# Minibinder design against ribonuclease VapC

The target is ribonuclease VapC from a Gemmatimonadota bacterium.

Target sequence: MTMVDEILFADTNVFLAATDRSRKHHAEARELLQAAGGGKAVLAVSGQIIREYLVVATRPVEVNGLGLAVEDALKNIDVFTRPPFLFCEESERVSRRLRDLVQTHRLTGKRVHDGNIVATMLAEGIDRLITENAGDFASFKEIEAIGLAFMRL

Starting binder: DDLDDELERLRRRFRDDDDIDFDDILDAMFNSKGKKGRDGRYYVVFFVNKNGYDRIYAAPVSERLARLLRQ

Co-folded model of the target and the binder:
Amino acid sequence: MTMVDEILFADTNVFLAATDRSRKHHAEARELLQAAGGGKAVLAVSGQIIREYLVVATRPVEVNGLGLAVEDALKNIDVFTRPPFLFCEESERVSRRLRDLVQTHRLTGKRVHDGNIVATMLAEGIDRLITENAGDFASFKEIEAIGLAFMRL
Amino acid sequence: DDLDDELERLRRRFRDDDDIDFDDILDAMFNSKGKKGRDGRYYVVFFVNKNGYDRIYAAPVSERLARLLRQ
């Protein structure tokens, strides 16, 4: 039996950075996705990540989207939801963990979306998040957020 | 041989990508860095440029093909 060295939860902006060649961290995002193919790390994703990706990917460029045709965005989604990627379900257990995080961290507004990422991670026993914006997760002491630019594989 | 059979399976896997030529998909795959996975199973993740955006691919590959990709 071969063991997986590490499971890393990937924030939405990782997949957007891998898609958009003009992104500052495009190269780092591509390298991370390629490393997932090798099995040294498993990248985990959830329905929330997929929904957020679809919103930004299909949004017009004029309002800070990628302007992709729906078909192009869906073809990329098809990759993120199958091996070698790990798809995490948003179960009732995730919802209960989110409630606890909202109470503990006094989450309001759009911060609840960040909390739901953390809740999903905790429900799956994943404690490391890769993101372009690790500072947005600094208050969540339950996990370690690692900036995409600082990822070592 | 076994490689020809594998390439034909990849062609079938990507047949629904009718907007990107299979030769371009293969070129992108062979320019990637494949890595060995668990139990000798390998997935290679690679990219094709479509108007400034990456079409992203992942495919299971044999150990033989994975060794070729690492070269």
């Amino acid at each position: 039996m071969t063991m997986v060295d590490e499971i890393l939860f990937a924030d939405t902006n990782v997949f957007l950075a891998a898609t958009d060649r003009s992104r500052k961290h495009h190269a780092e995002a591509r390298e991370l996705l390629q490393a997932a193919g090798g099995g040294k790390a498993v990248l985990a994703v959830s329905g929330q990540i997929i929904r957020e990706y679809l919103v930004v990917a299909t949004r017009p460029v004029e309002v800070n989207g990628l302007g992709l045709a729906v078909e192009d965005a869906l073809k990329n989604i098809d990759v993120f939801t199958r091996p070698p990627f790990l798809f995490c379900e948003e179960s009732e257990r995730v919802s209960r963990r989110l409630r606890d995080l909202v109470q503990t961290h006094r989450l309001t507004g759009k911060r609840v979306h960040d909390g739901n990422i953390v809740a999903t991670m905790l429900a799956e026993g994943i404690d490391r998040l890769i993101t372009e914006n690790a500072g947005d997760f600094a208050s969540f002491k339950e996990i370690e957020a690692i900036g995409l630019a600082f990822m070592r594989l | 041989d076994d490689l020809d059979d594998e390439l034909e399976r990849l062609r079938r896997r990507f047949r629904d990508d009718d907007d990107i030529d299979f030769d371009d998909i293969l070129d992108a795959m062979f320019n990637s860095k494949g890595k060995k996975g668990r139990d000798g199973r390998y997935y290679v993740v690679f990219f094709v440029n479509k108007n400034g955006y990456d079409r992203i691919y992942a495919a299971p590959v044999s150990e033989r093909l994975a060794r070729l990709l690492r070269q």

All structures, and the effect of every sequence change, are computed predictions rather than measurements.

## Strands 2 and 3 and the acidic loop

The first candidate, D54A/I56E, is predicted to weaken binding greatly. In the starting binder, D54 on strand 3 forms salt bridges with target R21 and R30, while I56 lies against target A18, L33, N76 and F80. The candidate cannot be placed reliably. Losing the charge pairs and pushing a carboxylate into a largely nonpolar patch could both contribute.

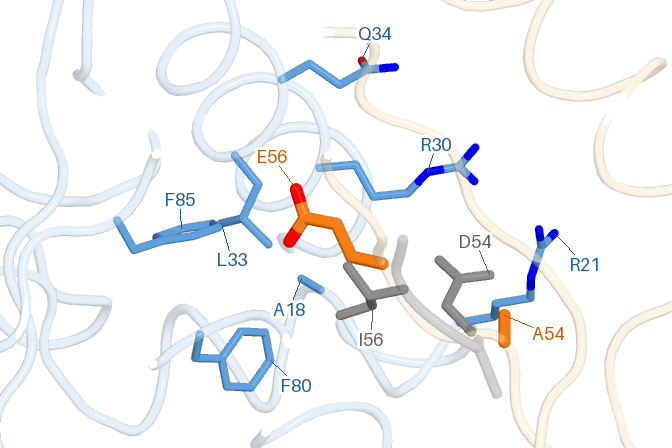
D54A/I56E overlaid on the earlier pose, with old side chains gray, new ones orange, and target residues, including R21, R30, L33 and F80, blue. Throughout, dashed lines are the polar contacts of just the one model drawn; the text goes by what most predictions agree on, which may be fewer bonds.

D39T/Y43R/Y57K also sharply weakens predicted binding and leaves the pose uncertain. Binder Y43 on strand 2 rests on target G37, P83 and P84, whereas binder D39 and Y57 make little or no contact. Aromatic rings stack well on proline, so Y43R is the likeliest cause.

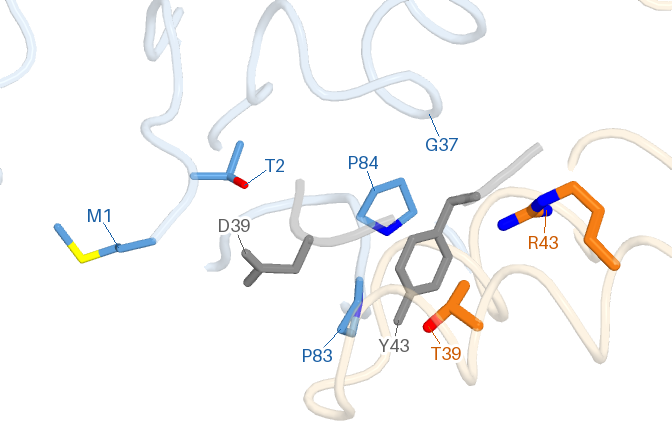
Y43R and D39T overlaid on the earlier pose, with target G37, P83 and P84.

D17F/K50H is predicted to weaken binding. Binder loop residue 17 trades its salt bridge with target K75 for packing alone, and H50 on strand 2 only grazes target D72, which the lysine paired with. Binder D19 loses its bridge to K75 too, suggesting that this charged patch prefers complementary charges.

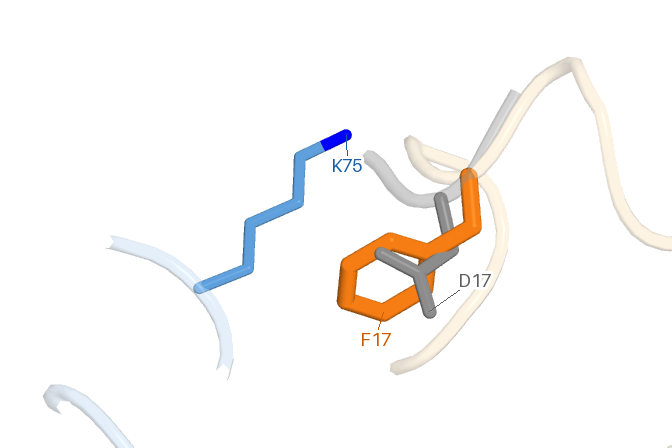
D17F beside target K75.

With D16I/D17N/D54H, predicted binding is much weaker. Binder H54 keeps the hydrogen bonds to target T19, H26 and N76 but lacks the salt bridges to R21 and R30. The binder's acidic loop, now two charges short, also stops pairing with target K75. Lost charge pairing probably explains the drop, though the two sites cannot be separated.

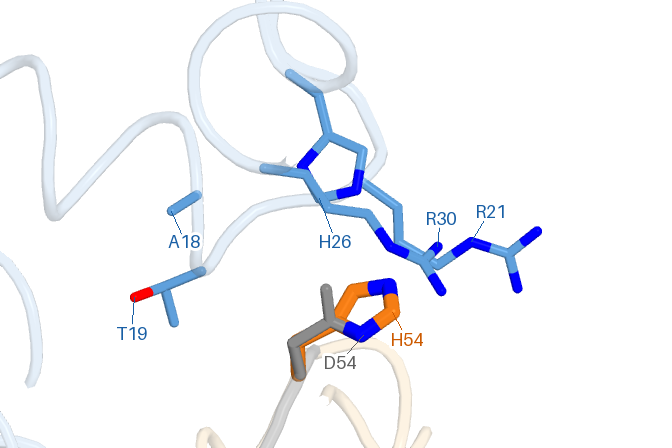
D54H among target T19, R21, H26 and R30.

K50R/R55N is expected to weaken binding severely. In the incumbent, still the starting design, K50 and R55 both form salt bridges with target D72. The candidate has no dependable pose. Arginine preserves the charge at 50, but the short, neutral asparagine cannot reproduce the bridge at 55.

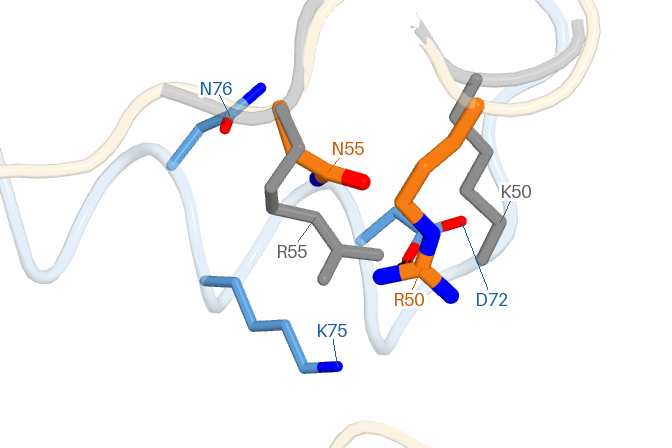
K50R/R55N with target D72, K75 and N76.

## The ends of strand 3 and the loop after strand 1

Y53F/A58V is predicted to strengthen binding and becomes the incumbent. Without its hydroxyl, binder residue 53 gives up a hydrogen bond to the backbone of target L66 and settles against T19, L68 and D72. At binder position 58, alanine only brushed the target, while valine packs against its V79 and F85. Better nonpolar fit at either end of the strand may account for the gain.

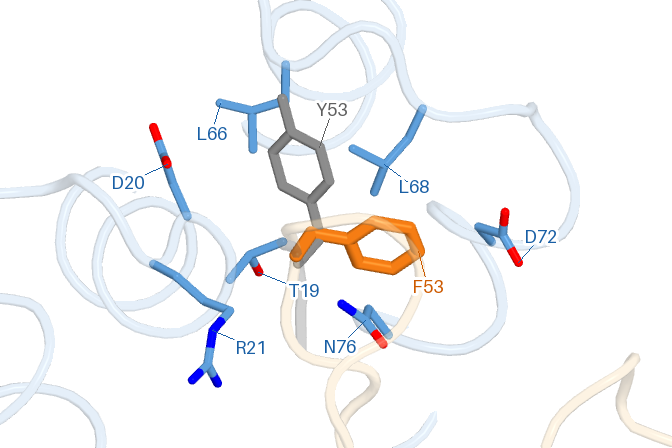
Y53F with target T19, L66, L68 and D72.

E6D/G37A/V58A weakens predicted binding relative to this new incumbent. Returning binder position 58 to alanine undoes the packing against target V79 and F85. Binder residue 6 makes no lasting contact, and residue 37 stays marginal. This supports a role for the valine, although replacing a glycine could also strain the backbone.

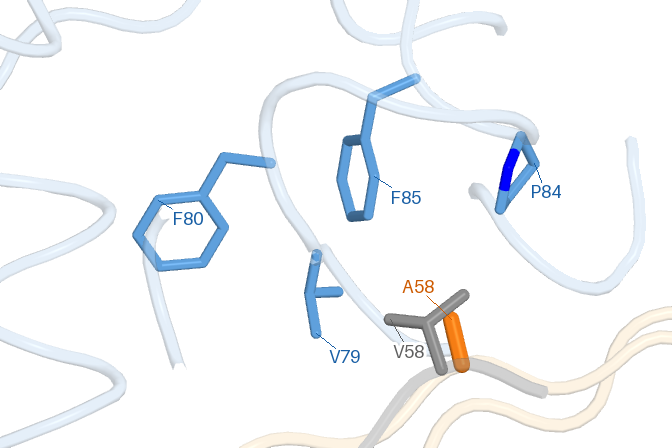
V58A facing target V79, F80, P84 and F85.

R38W/K50L/F53H is predicted to weaken binding substantially. In the binder loop, W38 gains packing against target P83, P84 and L86 and hydrogen bonds to the target backbone. However, binder L50 loses the salt bridge to target D72, H53 no longer lies against target T19, and V58 leaves target F85. The added loop contacts apparently cannot offset these losses.

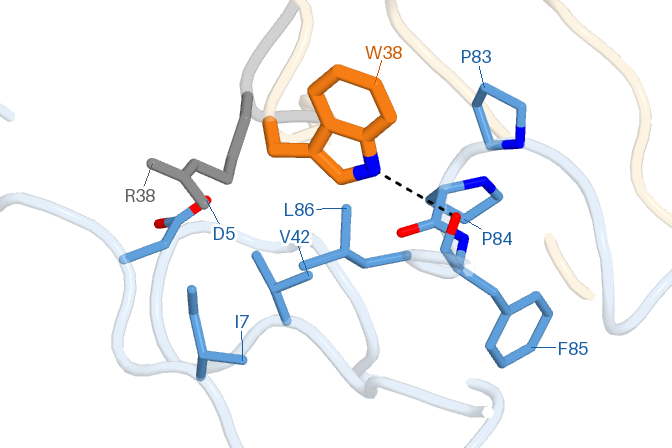
R38W near target V42, P83, P84, F85 and L86.

For G37P/F53V/R55L, the prediction is far weaker binding, with no reliable pose. Valine has less reach than the binder's F53 ring, and leucine cannot make the hydrogen bond from binder R55 to the backbone of target K75. Proline may also distort strand 1.

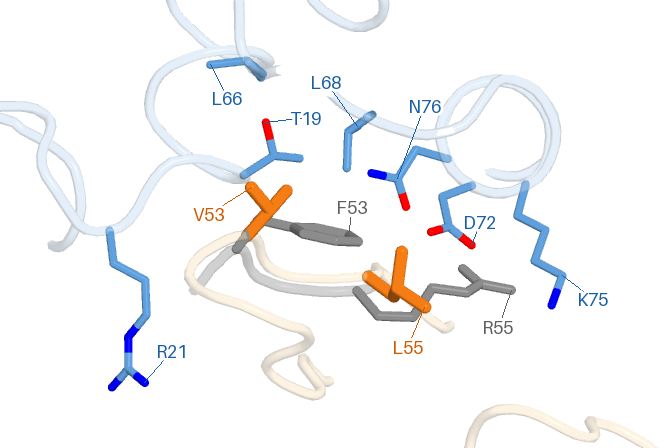
F53V and R55L with target T19, L68, D72 and K75.

D17E/Y43S/F53N likewise greatly weakens predicted binding, and its placement is unresolved. Glutamate keeps the charge that pairs with target K75. The likelier cost is swapping two binder rings for small polar groups: Y43, which covers target P83 and P84, and F53, which meets target T19, L68 and D72.

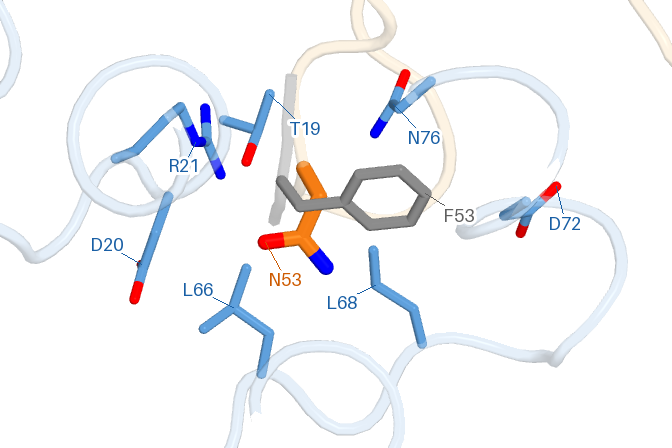
F53N near target T19, L68 and D72.

## The middle of strands 2 and 3

K35R/I56V/V58M is predicted to weaken binding markedly, although each change keeps its residue's general character. In the incumbent, K35 touches target G38, I56 sits against target N76 and F80, and V58 against target V79 and F85. No trustworthy pose shows what replaces these contacts, but strand 3 may need particular shapes as well as hydrophobicity.

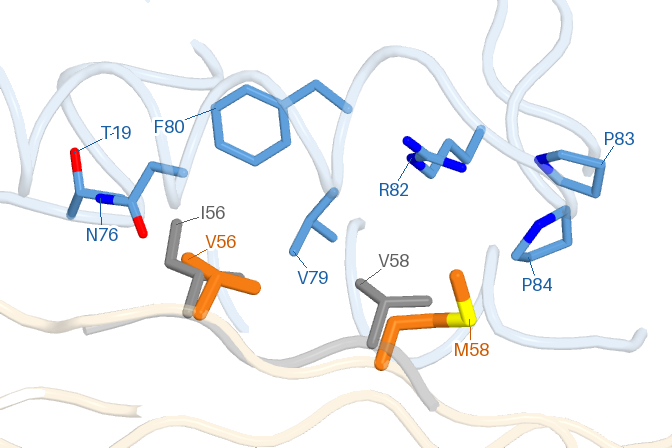
I56V and V58M with target N76, V79, F80 and P84.

Predicted binding also weakens steeply with D18F/R38K/I56A, which finds no clear pose. Binder D18 lies near the like-charged target D72, and binder R38 leans on target V42. Alanine at 56 probably cannot reach target F80. Every replacement of I56 so far accompanies a large loss, though always alongside other changes.

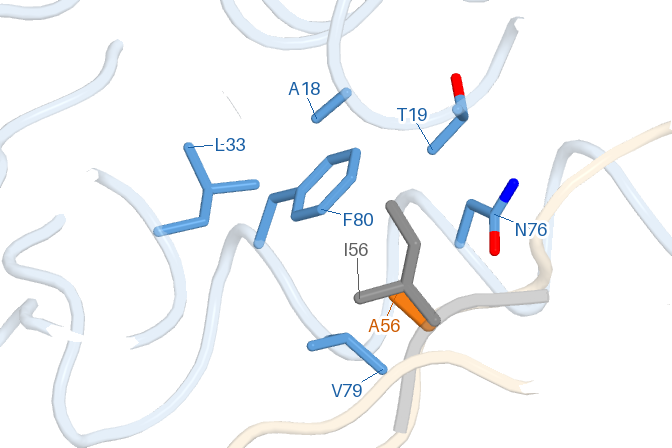
I56A facing target A18, L33, N76 and F80.

G37Q/V45H/K50N is expected to weaken binding greatly. On strand 2, the incumbent's V45 fits against target L33 and Q34, and its K50 pairs with target D72. The new contacts are uncertain, but a larger, polar histidine may fit poorly, and asparagine removes the positive charge.

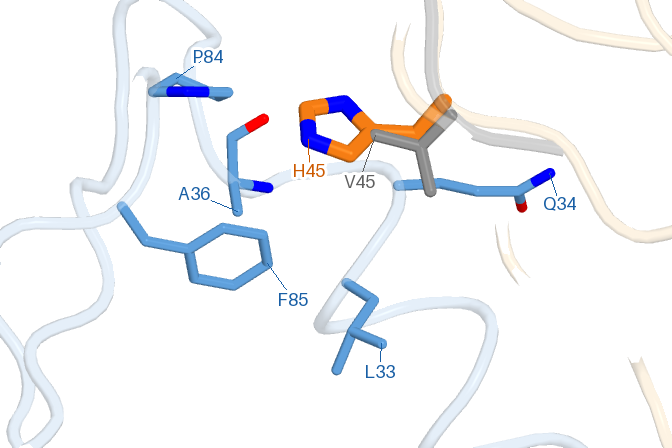
V45H beside target L33, Q34, P84 and F85.

## Strand 1 and the interface rim

K33P/K35M/Y57F strengthens predicted binding and is carried forward as the incumbent. Binder P33 now lightly touches target Q34, M35 lies on target G38 as the lysine did, and F57, like the tyrosine, has no stable target contact. Elsewhere, binder R55 gains packing against target D72. These small differences do not clearly explain the gain; proline might stiffen the loop before strand 1.

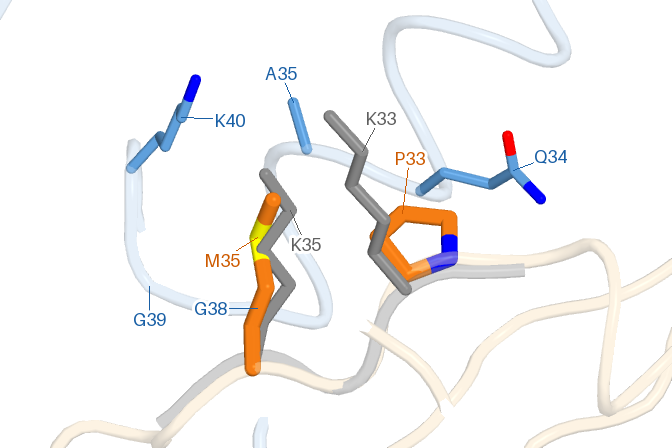
K33P and K35M with target Q34, A35 and G38.

D17E/R38M/F53V is predicted to weaken binding by a wide margin. Binder E17 keeps the salt bridge to target K75, and M38 still meets target V42. Binder V53, however, retains only target L68 of the ring's partners, and binder D54 and V58 lose a hydrogen bond to target H26 and packing with target F85, respectively. The missing ring is the most plausible cause.

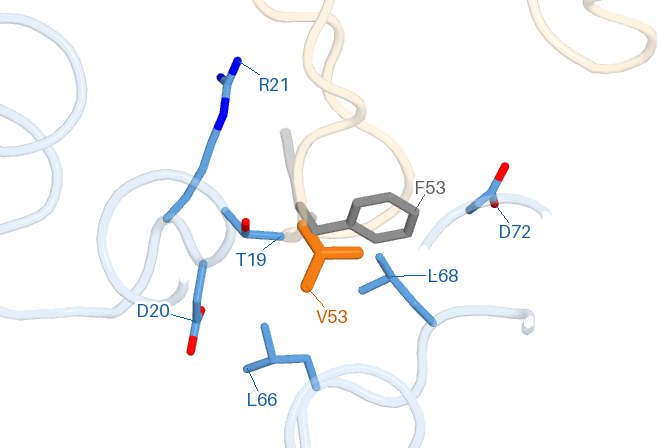
F53V with target T19, L68 and D72.

K36R/P60E leaves predicted binding about the same, so the incumbent stays. Either basic residue at binder position 36 only skims target G38 and G39, and binder position 60 has no persistent contact before or after.

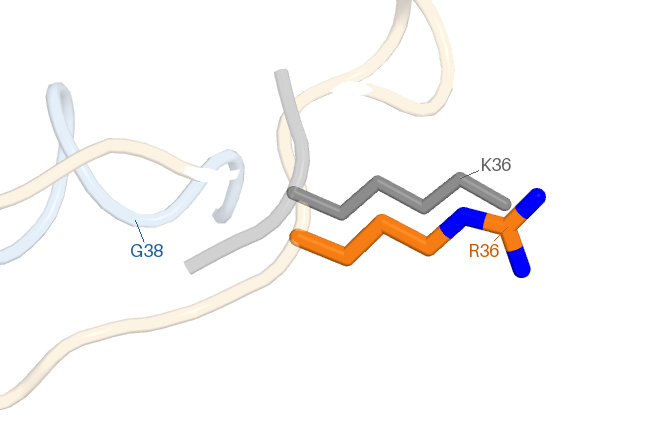
K36R beside target G38.

## The whole interface

The best design is the K33P/K35M/Y57F candidate, which also carries Y53F/A58V. It is predicted to bind much more strongly than the start, with a confidently modelled interface.

Final binder: DDLDDELERLRRRFRDDDDIDFDDILDAMFNSPGMKGRDGRYYVVFFVNKNGFDRIFVAPVSERLARLLRQ

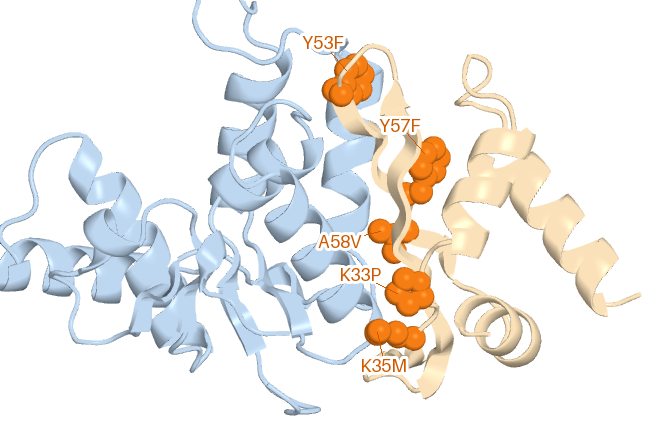
The final complex, with the target pale blue, the binder pale orange and side chains that differ from the start as orange spheres.

The predictions favor a binder whose strands 2 and 3 present closely fitted nonpolar side chains. On strand 3, these are F53 against target T19 and L68, I56 against target F80, and V58 against target V79 and F85. On strand 2, the Y43 ring covers target P83 and P84, while V45 and the never-varied F47 meet target L33 and Q34.

They also favor complementary charges: binder D54 for target R21 and R30, binder K50 and R55 near target D72, and an acid at binder position 17 for target K75. Binder positions 36 and 60 tolerate the changes tried.

Since all changes came in groups, the roles of single residues remain inferences. On that evidence, the predictions argue against removing these charges, shrinking the rings at 43 and 53, shortening I56 or V58, putting polar groups at 45 or 56, and trading central contacts for new ones at the rim.